# Mutating an antibody Fv against a Shewanella DUF5666 protein

The target is a DUF5666 domain-containing protein from an unclassified Shewanella.

Target sequence, possibly a single domain of the protein: MKKLIKNTAIIITSSLIYLSSSAIAAEIEGVISSVDNQQQTIEIHNTKLLVDNRTRIENSRMNFSDLRPGMYVEVDYIYLNNKLVATEIDLDD

Starting Fv, numbered sequentially along each chain: VH: EVKLVESGGGLVKPGGSLKLSCTASGIFISFLGMSWVRQIPEKRLEWVASISGDESTSYPDSVKGRFTISRDNVRNILYLQMSSLRSEDTALYYCARRGRKGYWGQGTLVTVSS VL: DIVMTQAAFSNPVTLGTSASISCRSTKSVLSINGIYYLYWYLQKPGQSPQLLIYQLSNRASGVPDRFSSSGSGTDFTLRISRVEAEDVGVYYCAQSHENRWTFGGGTKLEIK

Backbone model:
């Protein structure tokens, strides 16, 4: 995939992430409020994040199907193709 | 590049109060777990406060009731309000993010002395 | 709280050889979700701590693969292969089981 964020300004509001010149680390931490199996998304703080098959969940020890509402997680993500895409998800104690 | 810069340290008398700040850049601390950790030079590190992504807070017994962690998400600043300070609170205070990222500031020195 | 114990000094090592640093906890740091919340930090002289290892055995971003960590129960070991001069400093183990940090007393790595 060659679509990279290249000097793209991403405006961050309560549910959106603003990224200027790829300088901001995109991280979110909180309780999963919902999981959508058809869209393969999780929602944290009213922010929907796509989980694709390249997302590393617990360093590849877990799959999307193991994610449930109520879990407290740390998520790294990027903005790609007008979607927020999780790159790593880890359970937090 | 993520940077955490602490400020607000200084000399204070026992029983006094001080508010520390940690200014973050390269990362938004909104919805992130953040912590304060202190260290007497060449001594053990001691955790003193955490705030979660959901805003819940935790403290060790040594500071509970005296220290309060908070943040301003608009200004991207983490705070530590310290009150009823004692000589054993003398330390270098670090702003930190626990977990796989491991961000630490350079620390701000608090000296509690009469 | 869980107490983390380390020896204050490692045996001095020759550059290019391996070093091991031990850490023990008073209780298991294995969470109910099967994750060891065990960390290793390096504090180089005059610097703040830097993360080396998280969750027992995962290297933090940018940490070379000559750093590794293993353990189980209450006994944990950091191994440094091919020790370099830049590895000098104090190594801390830490745990965050149930969202309460505790740190070991630190082990100073010395070069012969």
């Amino acid at each position: 995939m060659k679509k990279l964020i290249k000097n793209t300004a991403i405006i961050i509001t309560s549910s959106l992430i603003y990224l200027s010149s790829s300088a901001i680390a995109a991280e979110i931490e909180g309780v999963i409020s919902s999981v959508d199996n058809q869209q393969q998304t999780i929602e944290i703080h009213n922010t929907k994040l796509l989980v694709d098959n390249r997302t590393r969940i617990e360093n590849s020890r877990m799959n999307f199907s193991d994610l449930r509402p109520g879990m407290y997680v740390e998520v790294d993500y990027i903005y790609l193709n007008n979607k927020l895409v999780a790159t790593e998800i880890d359970l937090d104690d | 590049e993520v940077k955490l810069v602490e400020s607000g340290g200084g000399l204070v008398k026992p029983g006094g109060s001080l508010k520390l700040s940690c200014t973050a850049s390269g990362i938004f601390i909104s919805f992130l777990g953040m912590s304060w950790v202190r260290q007497i030079p060449e001594k053990r590190l001691e955790w003193v406060a955490s705030i979660s992504g959901d805003e819940s807070t935790s403290y060790p017994d040594s500071v509970k009731g005296r220290f309060t962690i908070s943040r301003d998400n608009v200004r991207n600043i983490l705070y530590l309000q310290m009150s009823s300070l004692r000589s054993e609170d003398t330390a270098l205070y670090y702003c930190a993010r626990r977990g796989r990222k491991g961000y630490w500031g350079q620390g701000t020195l608090v000296t509690v002395s009469s | 709280d869980i107490v983390m114990t380390q020896a204050a000094f490692s045996n001095p090592v020759t550059l290019g050889t391996s070093a091991s640093i031990s850490c023990r906890s008073t209780k298991s740091v294995l969470s109910i979700n099967g994750i060891y919340y065990l960390y290793w930090y390096l504090q180089k002289p005059g610097q703040s701590p830097q993360l080396l290892i998280y969750q027992l055995s995962n290297r933090a971003s940018g940490v070379p693969d000559r750093f590794s960590s293993s353990g189980s129960g209450t006994d944990f070991t950091l191994r440094i292969s091919r020790v370099e001069a830049e590895d000098v400093g104090v190594y801390y183990c830490a745990q965050s089981h149930e969202n309460r940090w505790t740190f070991g007393g630190g082990t100073k790595l010395e070069i012969k």

All structures and effects on binding described here are computed predictions, not measurements.

Design 1. The mutation VH G33->N adds a side chain in CDR-H1, where the glycine backbone hydrogen-bonds to target E29. The design scores below the starting Fv, which remains the running best. The bond to E29 survives, but one between the VH G53 backbone and target Y72 is lost, suggesting that asparagine disturbs the neighboring loop.

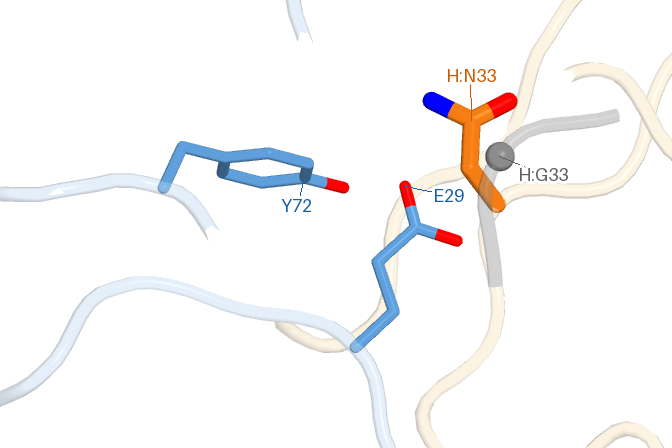
VH G33->N beside target E29 and Y72, with the old residue in gray, the new in orange and target residues in blue. Throughout, dashed lines are the polar contacts of just the one model drawn; the discussion ignores those that don't recur across predictions.

Design 2. In CDR-H3, VH R98->Y replaces an arginine that only grazes target D92 and D93. Predicted affinity is lower. The tyrosine makes faint contact with target E29 and E74 instead, while other interactions disappear, including the hydrogen bond from VH Y103 to target E27. A positive charge may help near this acidic surface even without close contact.

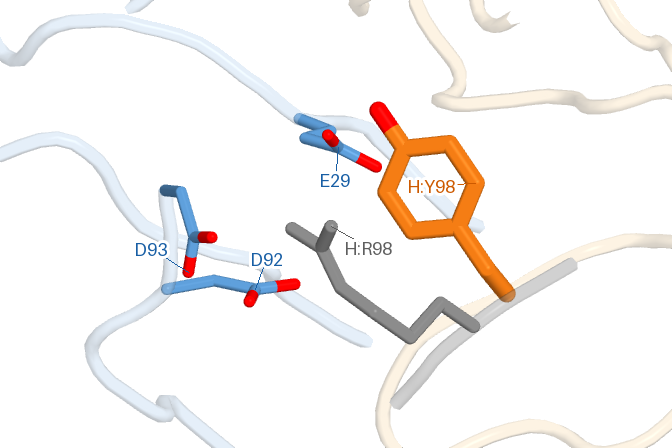
VH R98->Y with target E29, D92 and D93.

Design 3. VL N33->I alters a CDR-L1 asparagine that rests against target L91. The mutation is predicted to be tolerated, with no clear gain, and is not kept. Isoleucine lies against the same leucine, so extra hydrophobic character seems to offer little here.

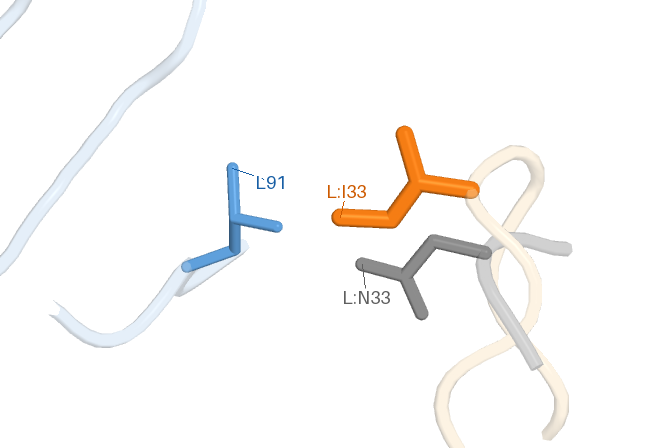
VL N33->I next to target L91.

Design 4. VL Q55->L replaces a CDR-L2 glutamine in light contact with target E58, R61, D90 and L91. The modelled interface deteriorates. Leucine brushes only target E58, and VL Y37 loses its hydrogen bond to the target L91 backbone. A nonpolar side chain probably suits this largely charged patch poorly.

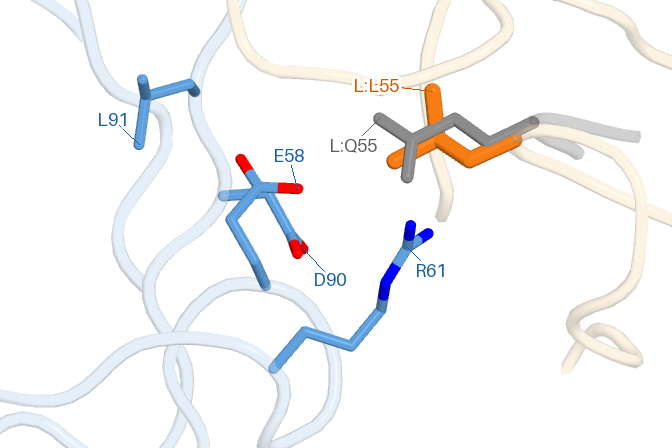
VL Q55->L among target E58, R61, D90 and L91.

Design 5. VL I32->S changes a CDR-L1 residue that has no consistent contact with the target. Predicted affinity is higher, and this design becomes the running best. Serine also stays clear of the target, but hydrogen bonds appear from VL S31 to target D93 and from VL Q55 to the target L91 backbone, and VH R100 settles against target E88. The benefit is presumably indirect, perhaps through a shift in how the loop sits.

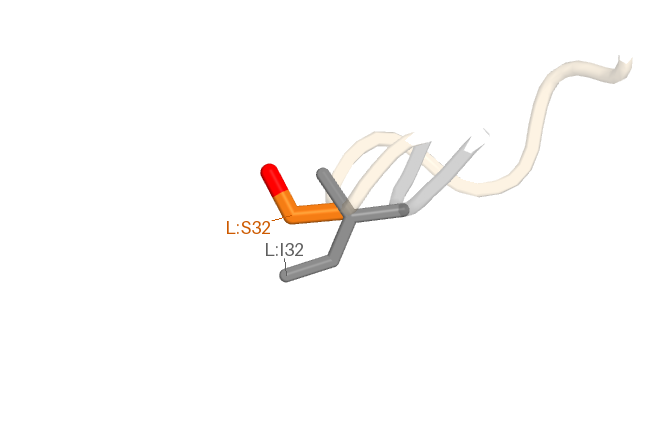
VL I32->S, with no target residue near enough to draw.

Design 6. Four mutations enter together: VH F28->E / VL S31->W / VL Y37->R / VL Y54->W. Beforehand, VH F28 lies against target I24, VL S31 hydrogen-bonds to target D93, VL Y37 engages target L91 to D93, and the framework residue VL Y54 skims target E88. The combination scores below the running best. VL R37 keeps the hydrogen bond to the target L91 backbone and forms a salt bridge with D93, but the other new side chains make only marginal contact. The packing on target I24 and the backbone pairing of VH G26 with target A25 are among the losses, though no single mutation can be blamed.

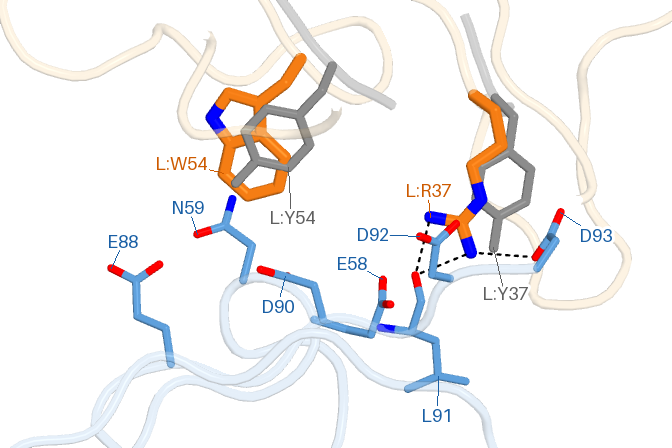
VL Y37->R / VL Y54->W with target E58, N59, E88 and D90 to D93.

Design 7. VH K101->N removes a CDR-H3 charge that forms salt bridges with target E27 and D76. The mutation is predicted to be advantageous and is carried forward. Asparagine still rests against target E27 and hydrogen-bonds to E27, E74 and D76, although VH R100 gives up its salt bridge to E74. A short amide may fit among these carboxylates better than a long lysine.

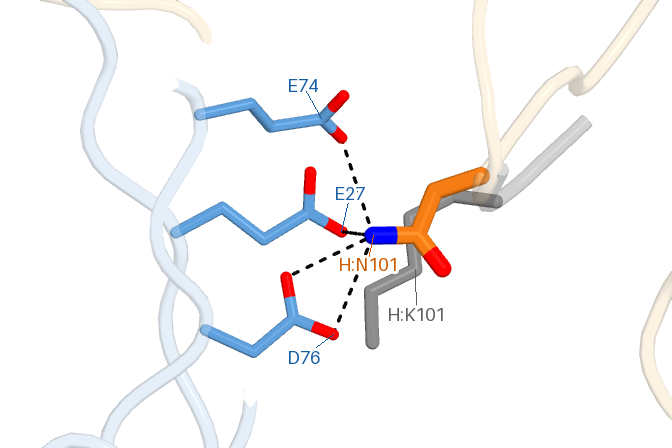
VH K101->N facing target E27, E74 and D76.

Design 8. VH L32->S shrinks a CDR-H1 side chain that nestles against E27 and I28 on a target strand. This design is far less likely to bind, by the model. No reliable arrangement of the complex emerges, so new contacts cannot be described. The leucine's nonpolar bulk probably helps seat the loop along the strand.

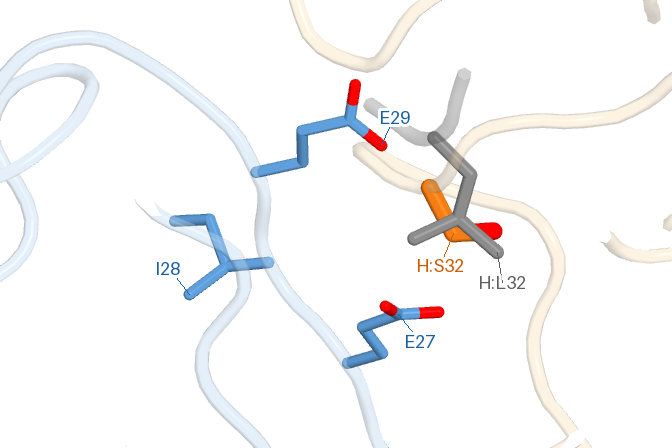
The site of VH L32->S, with target E27, I28 and E29.

Design 9. VL Y37->D replaces the CDR-L1 tyrosine that hydrogen-bonds to the target L91 backbone and lies across L91, D92 and D93. Predicted affinity is much lower. Aspartate finds no lasting contact, and VL I35 and VL Q55 also lose their hold on target L91. Likely causes are the missing ring and a negative charge facing the target's acidic C-terminus.

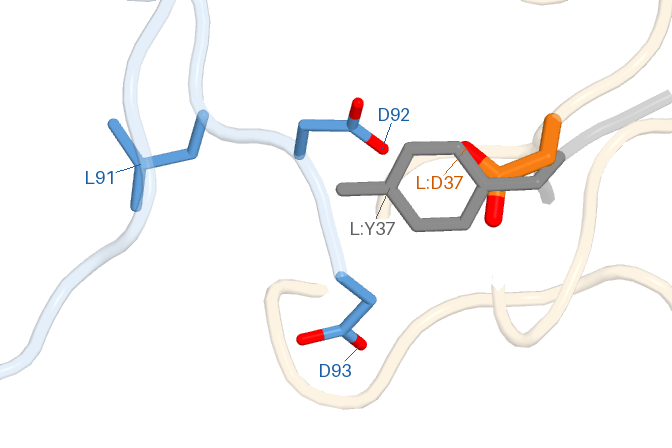
VL Y37->D beside target L91, D92 and D93.

Design 10. VH R97->Q neutralizes a CDR-H3 arginine that forms salt bridges with target E27, E29 and E74. The mutation is predicted to be damaging. Glutamine manages only hydrogen bonding to target E27, and VH N101 loses its bond to target E74. Unlike VH position 101, this site appears to need a positive charge within the acidic cluster.

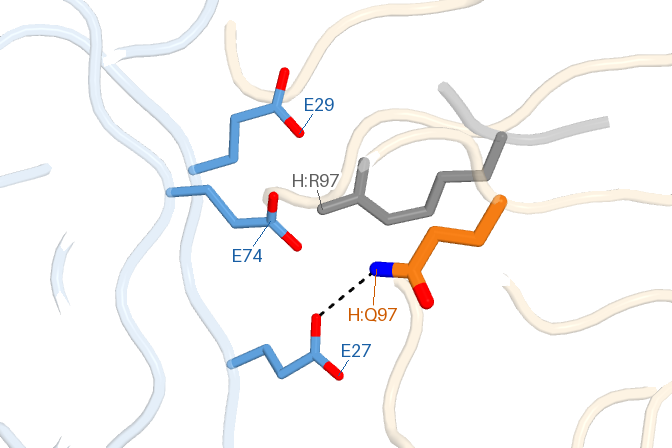
VH R97->Q with target E27, E29 and E74.

Design 11. VL Y37->H puts a smaller aromatic ring in place of the tyrosine spanning target L91 to D93. The design scores far below the running best. Histidine just grazes target L91 and D93, without the backbone hydrogen bond, and VL I35 again parts from L91. Charge repulsion alone therefore seems unable to explain both replacements; tyrosine's size and the reach of its hydroxyl probably matter.

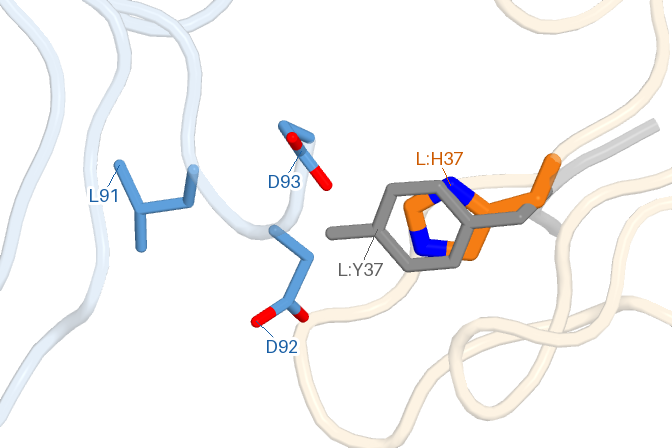
VL Y37->H beside target L91, D92 and D93.

Design 12. This design combines VH G33->K / VH R97->F / VL Y37->K / VL Q55->R. In the running best, both VH residues engage target E29, and both VL residues hydrogen-bond to the target L91 backbone. The set is predicted to be severely damaging. The Fv cannot be placed on the target with any certainty, and the individual effects cannot be separated. Added positive charge apparently does not make up for specific contacts, even against an acidic site.

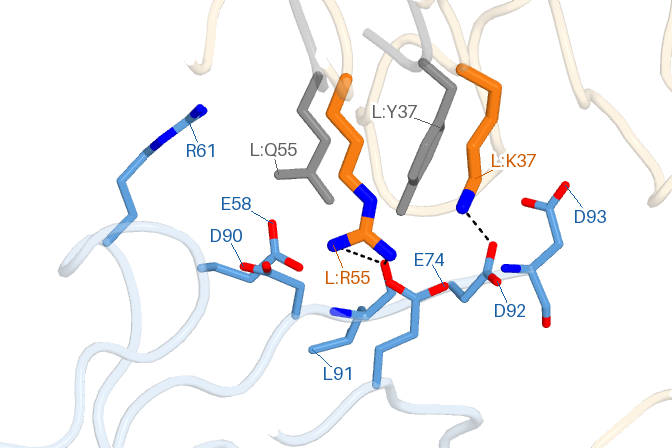
The sites of VL Q55->R / VL Y37->K, with target E58, R61, E74 and D90 to D93.

Design 13. VL N58->D introduces a charge in CDR-L2, where asparagine hydrogen-bonds to target N59 and R61. The modelled interface improves, giving a new running best. Aspartate keeps the bond to target N59 and forms a salt bridge with R61. Nearby, VH R100 and VL Y54 gain hydrogen bonds to target N59, as does VL Q55 to target E58. These gains seem to outweigh having the new carboxylate close to that of target E58.

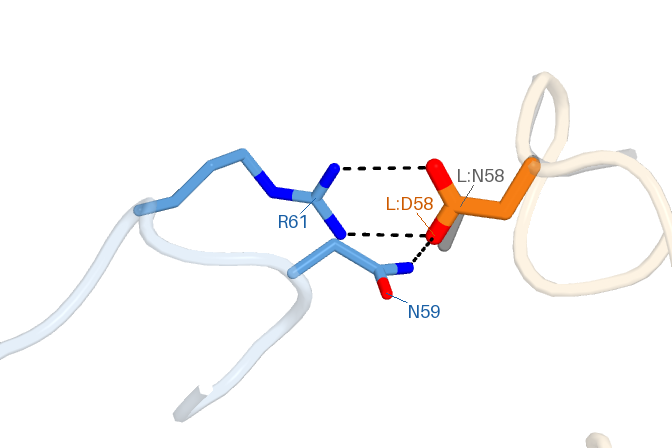
VL N58->D with target N59 and R61.

Design 14. The mutations are VH L32->I / VH S52->D / VH D54->Y / VL E98->G. Beforehand, VH L32 rests on target E27 and I28, while in CDR-H2, VH S52 brushes target Y72 and VH D54 hydrogen-bonds to target H45. In CDR-L3, the VL E98 backbone bonds to target D93. Predicted affinity is higher, and all four are kept. VH Y54 now lies against target G30, V31, H45 and Y72 and hydrogen-bonds to the V31 backbone. VH I32 and VL G98 preserve the earlier contacts, and VH D52 remains peripheral. The tyrosine's broad packing is a plausible source of the gain, but no design tests it alone.

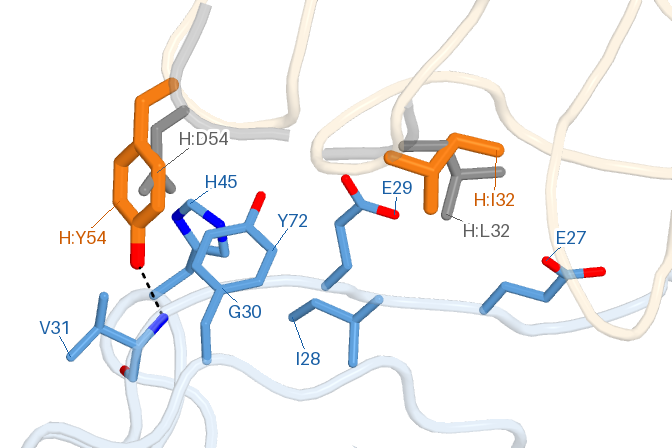
VH D54->Y / VH L32->I with target E27 to V31, H45 and Y72, the previous binder overlaid on the new pose.

Design 15. VH G33->A adds a methyl group to the CDR-H1 glycine whose backbone bonds to target E29. The design scores about level with the running best, which stays unchanged. The backbone bond persists, although VH Y54 no longer rests against target Y72. The position seems to accommodate alanine more readily than asparagine, though the two are tested in different backgrounds.

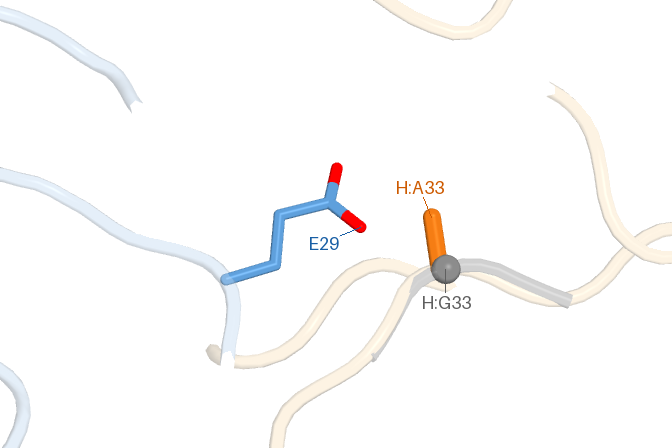
VH G33->A next to target E29.

The best overall is design 14, whose predicted affinity is much higher than that of the starting Fv and whose interface is modelled with confidence. It carries VH L32->I / S52->D / D54->Y / K101->N and VL I32->S / N58->D / E98->G.

Final Fv: VH: EVKLVESGGGLVKPGGSLKLSCTASGIFISFIGMSWVRQIPEKRLEWVASIDGYESTSYPDSVKGRFTISRDNVRNILYLQMSSLRSEDTALYYCARRGRNGYWGQGTLVTVSS VL: DIVMTQAAFSNPVTLGTSASISCRSTKSVLSSNGIYYLYWYLQKPGQSPQLLIYQLSDRASGVPDRFSSSGSGTDFTLRISRVEAEDVGVYYCAQSHGNRWTFGGGTKLEIK

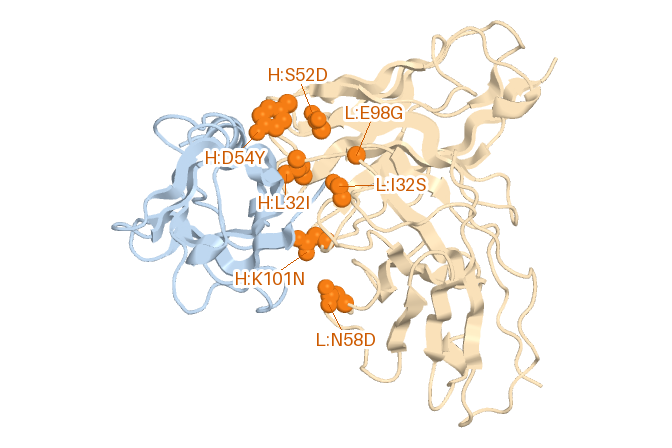
The final complex, with the target in pale blue, the binder in pale orange and side chains that differ from the start as orange spheres.

Against this target, the predictions favor a CDR-H1 that runs along target I24 to E29, making backbone hydrogen bonds through VH G26, F31 and G33. VH position 32 suits a branched hydrophobic residue, leucine or isoleucine, and position 33 a small one. Tyrosine at VH 54 extends the packing to target V31, with support only from a combined mutation. In CDR-H3, the target's acidic surface is best met by arginine at VH 97 and 98 and asparagine at VH 101, while VH R100, never varied, pairs with target E88 and D90.

On VL, the predictions favor tyrosine at 37 against the target's C-terminus, glutamine at 55, aspartate at 58 opposite target R61, and serine at 32 just outside the interface. The single mutations they most discourage are shrinking VH 32 to serine and trading VL Y37 for a shorter side chain. They also argue against removing the arginines at VH 97 and 98, making VL 55 nonpolar, or adding positive charge at the expense of established contacts.